The target is a CENP-V/GFA domain-containing protein from Pseudomonadota.

Target sequence: MAPDTLSGSCDCGSAGWHLSGDPGAVTACNCTLCRRYGALWAYDVEHGRITLHGPTQTYVRAGKQDPALEIHFCPACACVICWRGLRLEADGSRRMAVNIRLADPDAVAHLAIDHFDGLDSFDDLPPDGRCVRDLWF

Starting nanobody, numbered sequentially along the chain: EVQLVESGGGLVQPGRSLTLSCAASGFLLNNYAMGWYRQAPGKQRELVAAIFVSHTYYADSVKGRFTISRDNAKNSIYLQMNSLRPEDTALYYCARGSPHPEKDRVDYWGQGTQVTVSS

In silico complex, binder last:
Amino acid sequence: MAPDTLSGSCDCGSAGWHLSGDPGAVTACNCTLCRRYGALWAYDVEHGRITLHGPTQTYVRAGKQDPALEIHFCPACACVICWRGLRLEADGSRRMAVNIRLADPDAVAHLAIDHFDGLDSFDDLPPDGRCVRDLWF
Amino acid sequence: EVQLVESGGGLVQPGRSLTLSCAASGFLLNNYAMGWYRQAPGKQRELVAAIFVSHTYYADSVKGRFTISRDNAKNSIYLQMNSLRPEDTALYYCARGSPHPEKDRVDYWGQGTQVTVSS
């Protein structure tokens, strides 16, 4: 199934996102922050294919002199909604990503996983051919 | 291993068109920022065009003449170059940038393909 719009919602339903089109592969990052959330990231740019709704609060990693992103979470149920880049890229865009964990499992089960080593190398780990269903369902 | 292999360069007359191709291997390009850079003799390497998800970027010098595109099924990006000028003469590089905001630079380069625009 390849819907025109994918949706994700926090547990309480007050906040979420819509993503038009195919999110493609999703990223599982092993860094100390992302592993604690258990998040799967679908990337885009601000004002691209993603629409956010509902109230969120933000978290910026403590101890970073020049932090690169902020996490948005639901203040009522604590679900991680997305992250938003704090810098403009050289091309003038601002990066963001939504947490695919918030989507209906059947809608995302087929998406391939890019395993990113955010802990050490800051590069991809070798692809292993697994999809979301193989790791998270 | 990540590899980027460019092709399609050549010698052409001003006003003509070329299409550059970059075949990627060792990763799925879908979620990466991909770009074309060029370096003319005696000049610094410059970003010409980039594509990330649905967002595209073009340097002012090529807007309206160049088009970047991506074919995920072929794991490739392309640069359609129309109305070529002698000033477009350069070695053109395919480049991969990380989608993660903490990596805001190119982490892999191709070897380049020469484009020469001359009468």

All structures and binding outcomes here are predictions from a modelled interface, not measurements.

The first variant was V53→A in the binder's CDR2, where the valine rested against target D44. Predicted binding was lower, and the starting design remained the current lead. The variant could not be placed reliably on the target, so it was unclear how losing two methyl groups did harm.

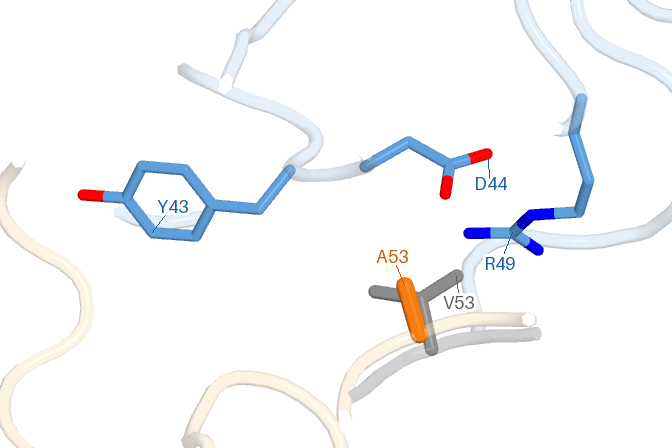
V53→A near target Y43, D44 and R49, with the old side chain gray, the new one orange and target residues blue. In every panel, a dashed line is a polar contact in that particular model; the discussion ignores those that don't recur across predictions.

In N30→S + P99→V + K103→Y, the asparagine had grazed target P23, G24 and A25, the proline had made a backbone hydrogen bond to target R95, and the lysine had lain against target F122. The computed verdict was unfavorable, and no dependable pose emerged. Removing proline may have loosened CDR3, but any of the three changes could have been responsible.

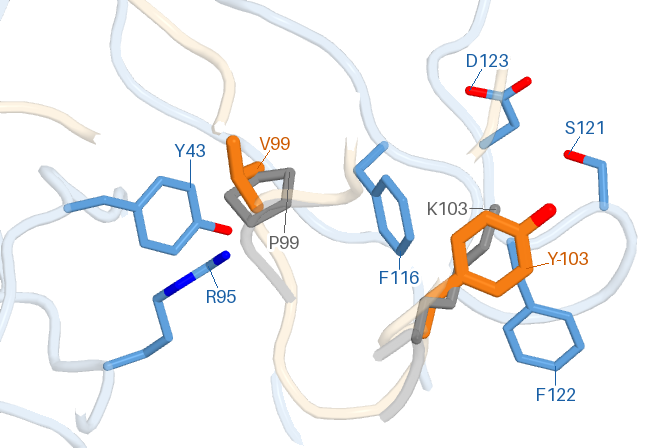
P99→V and K103→Y near target Y43, R95, F116 and F122.

L28→K + R96→K replaced a CDR1 leucine that brushed target D114 and a CDR3 arginine salt-bridged to target D123. Modelled binding improved, and this became the current lead. K96 paired with target D124 instead, keeping a positive charge beside that acidic loop, while K28 found no lasting partner. The contacts offered no clear reason for the gain.

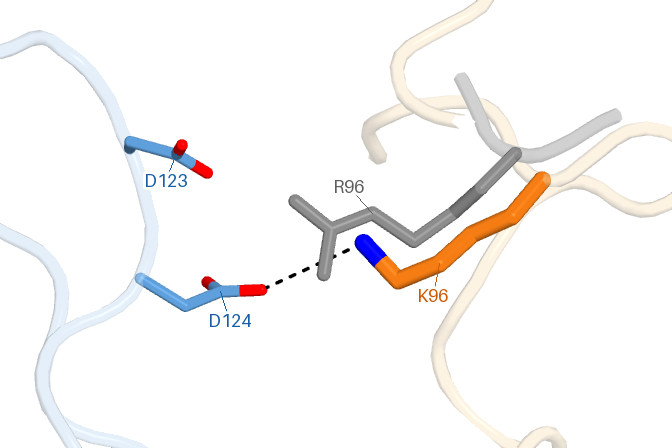
R96→K beside target D123 and D124.

K96→R put arginine back in place of the lysine paired with target D124. Predicted affinity held, and the current lead kept K96. The arginine returned to target D123, so either cation seemed to serve in this background. That pointed to K28 as the source of the preceding gain.

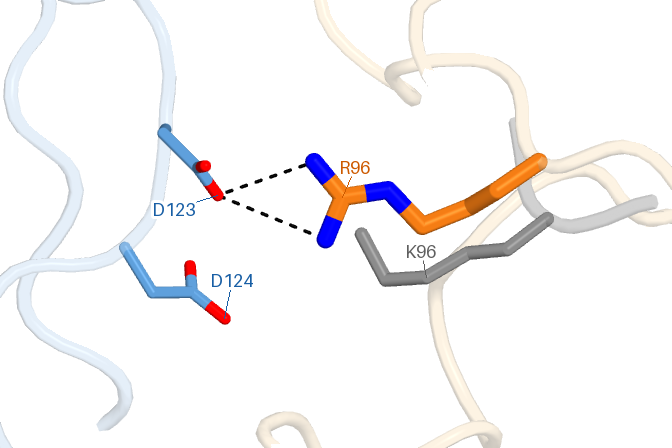
K96→R beside target D123 and D124.

R105→E reversed the charge of a CDR3 residue with no consistent target contact. Computed binding was about steady, and the change was not kept. The glutamate found no partner either, which probably explains the tolerance. Binder D107 came close to the like-charged target D124 at no evident net cost.

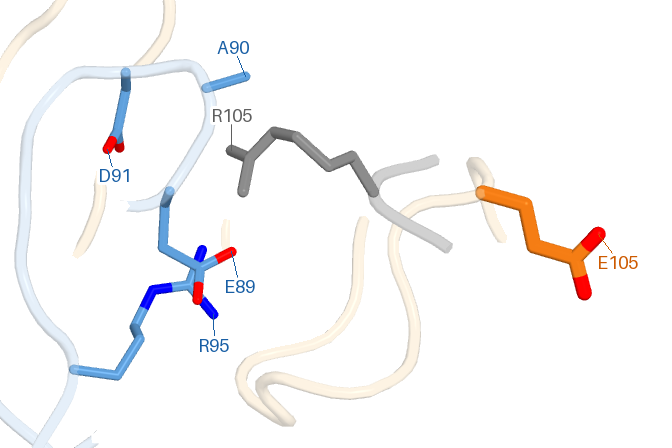
R105→E, shown with target E89, D91 and R95.

V53→A + D104→S + R105→E trimmed the valine, now touching target D44 and R49, and replaced two CDR3 residues without stable target contacts. The prediction was favorable, and all three changes entered the current lead. A53 still touched target D44, and binder S54 gained a backbone hydrogen bond to that residue, while binder S98 lost its bond to target R95. A smaller side chain might have let CDR2 settle closer. However, V53→A alone had been unfavorable earlier and R105→E neutral, so D104→S or the combined context may have mattered.

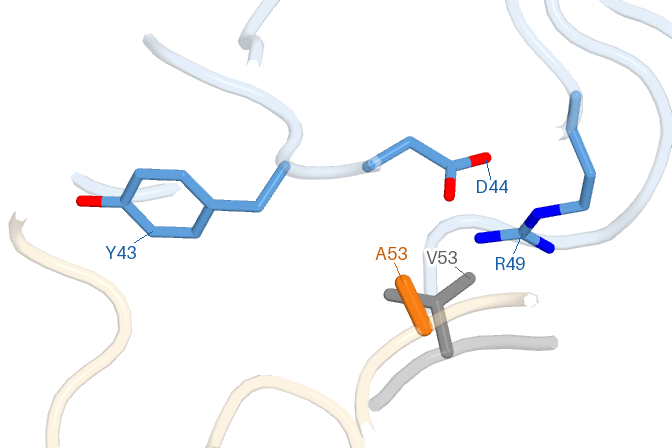
V53→A near target Y43, D44 and R49.

Y57→F removed the hydroxyl from a CDR2 tyrosine lying against target D91. Predicted binding was essentially unchanged, and the tyrosine stayed. Phenylalanine made the same contact, and binder S98 regained its backbone bond to target R95. The hydroxyl apparently contributed little.

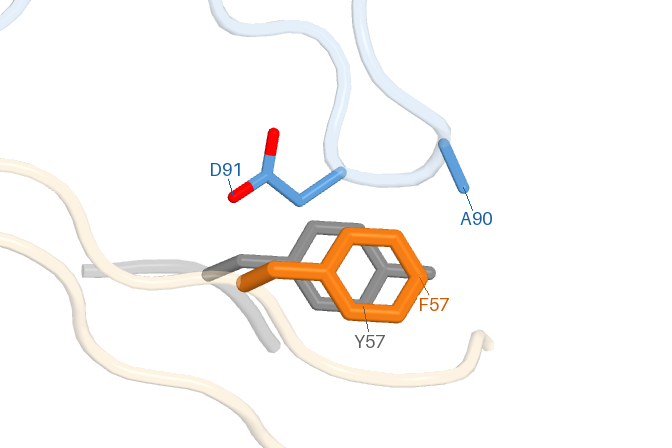
Y57→F beside target A90 and D91.

Y57→L exchanged that same ring on target D91 for a smaller, branched side chain. Expected affinity rose, and L57 joined the current lead. Leucine touched both A90 and D91 of the target, perhaps fitting this loop better than a flat ring. The binder also adjusted elsewhere: K28 reached target G24, and N30 met target P23 and hydrogen-bonded to the backbone of target D22. Meanwhile, binder Y32 let go of target D124, and binder F52 of target Y43.

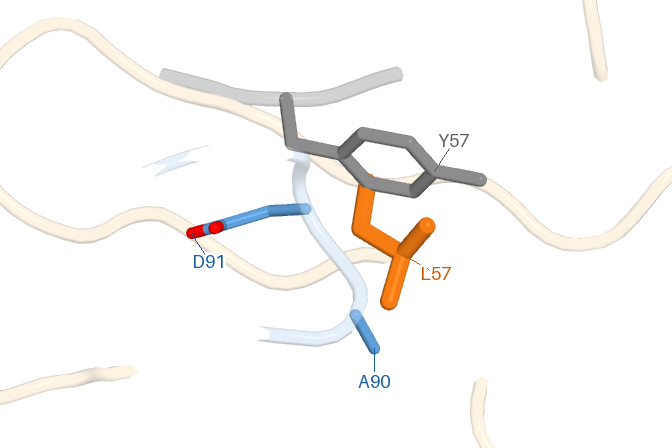
Y57→L beside target A90 and D91.

In F52→W + S98→D + Y108→F, the phenylalanine had nestled against target D44, V45 and R95, the serine had a backbone bond to target R95, and the tyrosine had no persistent contact. Predicted binding was far lower, with no convincing placement on the target. Tryptophan may have been too bulky, or aspartate unwelcome near a largely acidic surface, but their effects could not be separated.

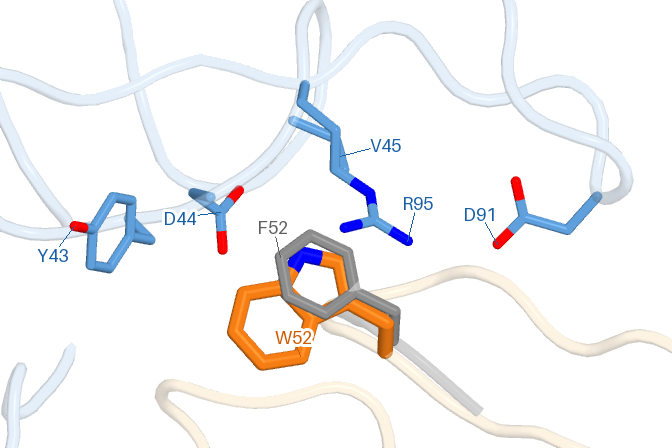
F52→W laid onto the earlier design's pose, near target Y43, D44, V45 and R95.

K96→R was then made in the current lead, again replacing a lysine salt-bridged to target D124. The modelled verdict was strongly unfavorable, and lysine stayed. No trustworthy pose was available to explain why a previously neutral swap now hurt. Possibly the intervening changes had left less room for arginine's broad guanidinium group.

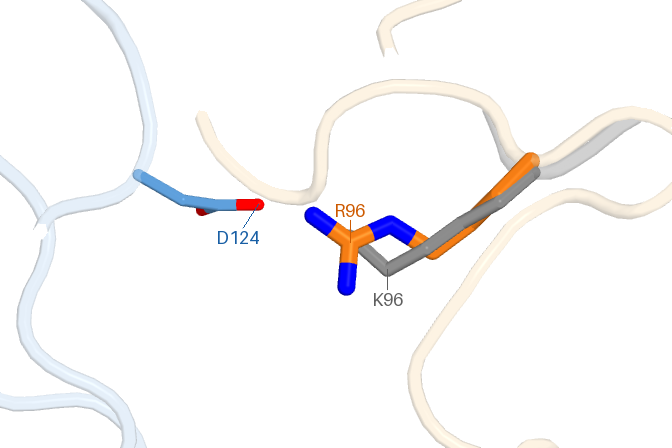
K96→R laid onto the earlier design's pose, beside target D124.

A53→V + P99→T + K103→Y altered three contacting residues. The alanine touched target V45, the proline lay on target Y43 with its backbone bonded to target R95, and the lysine rested on target F122 while pairing with target D123. Computed binding weakened sharply against the current lead, and the binding mode became uncertain. Losing both proline's rigidity and a salt bridge is a plausible cause, although the valine may have contributed.

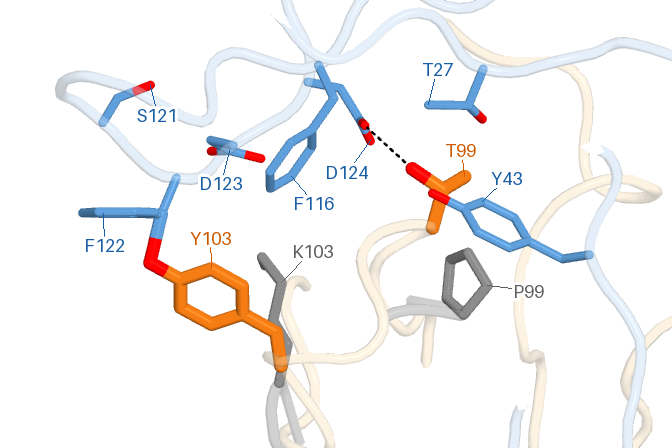
P99→T and K103→Y near target Y43, F116, F122 and D123.

N31→L + K103→L put leucines at two polar positions. The asparagine had touched target Y43 and hydrogen-bonded to target R49 and the backbone of target P23 and A25, while the lysine had engaged target F122 and D123. Predicted affinity fell steeply, and the model gave no reliable complex. A leucine side chain can form neither hydrogen bonds nor salt bridges, so either change could have removed an anchor.

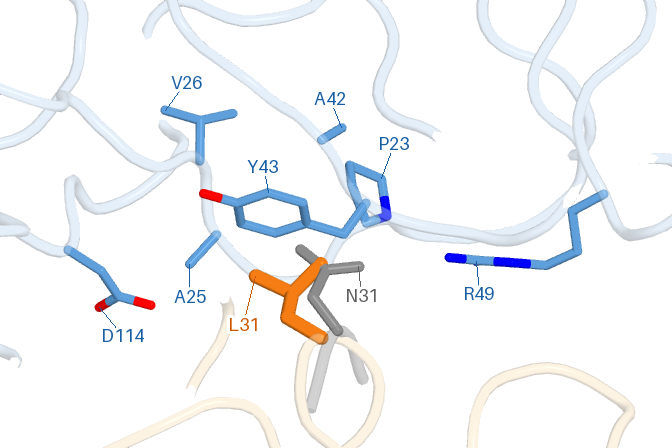
N31→L laid onto the earlier design's pose, near target P23, A25, Y43 and R49.

K28→Y + F52→V + P99→V replaced the lysine on target G24, the ring against target D44, V45 and R95, and the proline at target Y43 and R95. Modelled binding was much lower, with no well-defined pose. Valine offers neither phenylalanine's broad surface nor proline's backbone restraint, though the loss could not be assigned to one change.

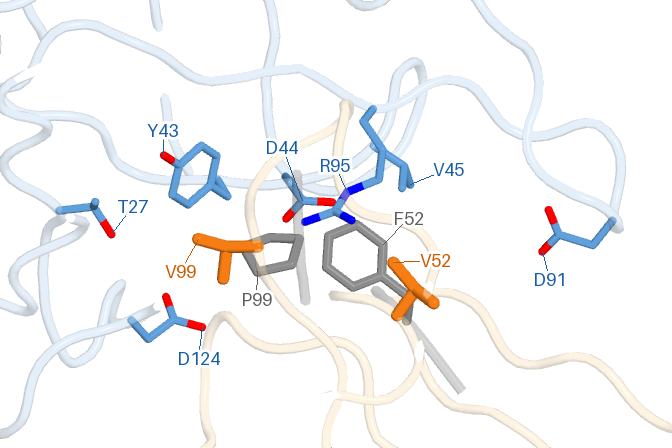
P99→V and F52→V near target Y43, D44, V45 and R95.

F52→Q changed only the ring lying against target D44, V45 and R95. The prediction was strongly unfavorable, and phenylalanine stayed. Although the variant could not be positioned with confidence, it isolated position 52 as important. A flexible, polar amide is probably a poor substitute for a ring covering the target's valine and the aliphatic parts of its charged neighbors.

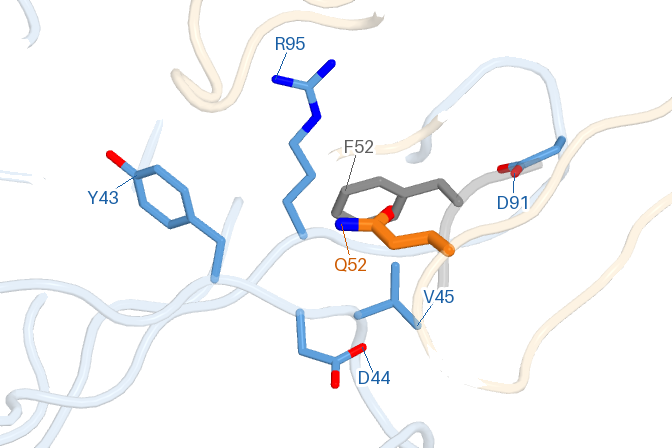
F52→Q near target Y43, D44, V45 and R95.

H100→I replaced a CDR3 histidine that leaned on target Y43 and F116. Predicted binding improved, and this became the current lead. The pose shifted, and isoleucine sat against target L69, W83 and F122, a hydrophobic cluster that likely suited it better than it would a polar imidazole. Binder K28 and N30 left the target's D22–G24 stretch. K28 now formed a salt bridge with target D114 and a backbone hydrogen bond to target D124, while binder N31 also bonded to target D114.

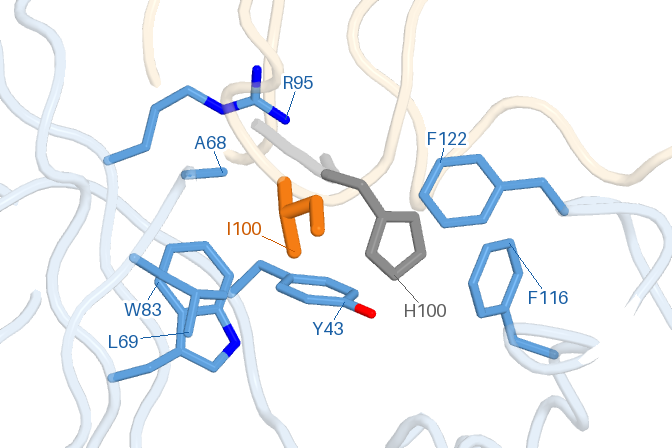
H100→I among target Y43, L69, W83, F116 and F122.

In F27→R + L57→M, the CDR1 phenylalanine had only skimmed target D124, and the leucine had rested on target E89 and D91. Expected affinity fell a long way, and neither change was kept. R27 made a salt bridge with target D124 and hydrogen bonds to the backbone of target D124 and L125, while M57 touched only target D91. Binder P101 and E102 gained contacts with target L69 and A68, respectively. However, binder K28 lost both its salt bridge and its backbone bond, and binder Y32 left target F116. The arginine may have displaced a better network than it created, though methionine could share the blame.

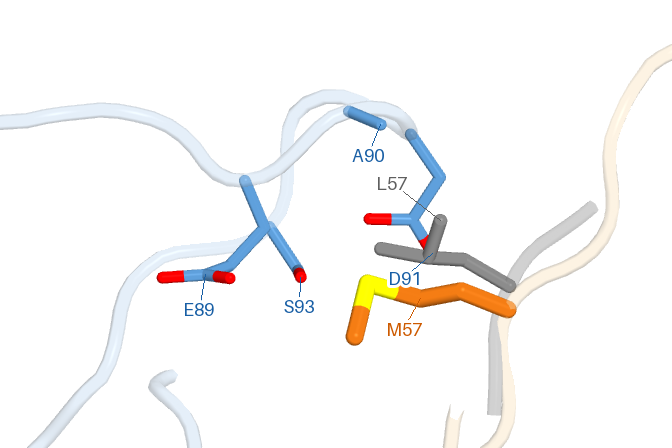
L57→M near target E89, A90, D91 and S93.

The best design overall was the H100→I variant, carrying L28→K + V53→A + Y57→L + R96→K + H100→I + D104→S + R105→E. Its predicted binding was far better than that of the start, and its interface was modelled with confidence.

Final sequence: EVQLVESGGGLVQPGRSLTLSCAASGFKLNNYAMGWYRQAPGKQRELVAAIFASHTLYADSVKGRFTISRDNAKNSIYLQMNSLRPEDTALYYCAKGSPIPEKSEVDYWGQGTQVTVSS

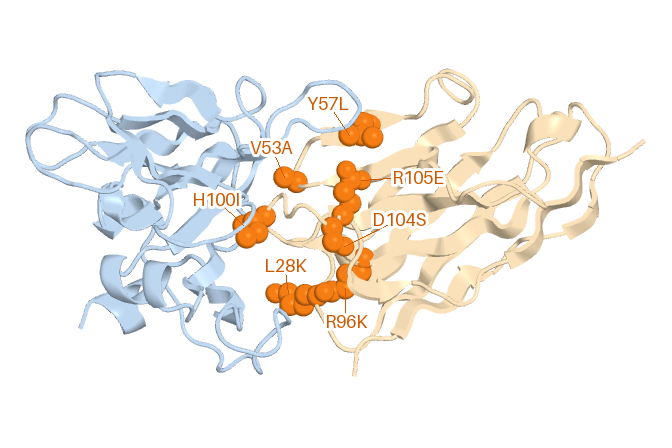
The whole final complex, with the target pale blue, the binder pale orange and side chains that differ from the start as orange spheres.

Taken together, the predictions favored a binder with well-fitted nonpolar contacts: F52 against target Y43, D44, V45 and R95, I100 against target L69, W83 and F122, and leucine rather than an aromatic ring at position 57 beside target D91. Binder P99 and P101 flanked the isoleucine, making backbone hydrogen bonds to target R95 and R87, while the small A53 and S54 sat against target D44.

Around these, the favored design met the target's acidic residues with lysines and hydrogen-bond donors. Binder K28 and N31 engaged target D114, and binder Y32 engaged target D124. In the final pose, binder K96 paired with target D123 and binder K103 with target D66.

The predictions argued most directly against glutamine at binder position 52 and, in the later background, arginine at 96. Every variant that replaced N31, P99 or K103 also fared worse, as did the one with R27 and M57, but those warnings rest on combined changes.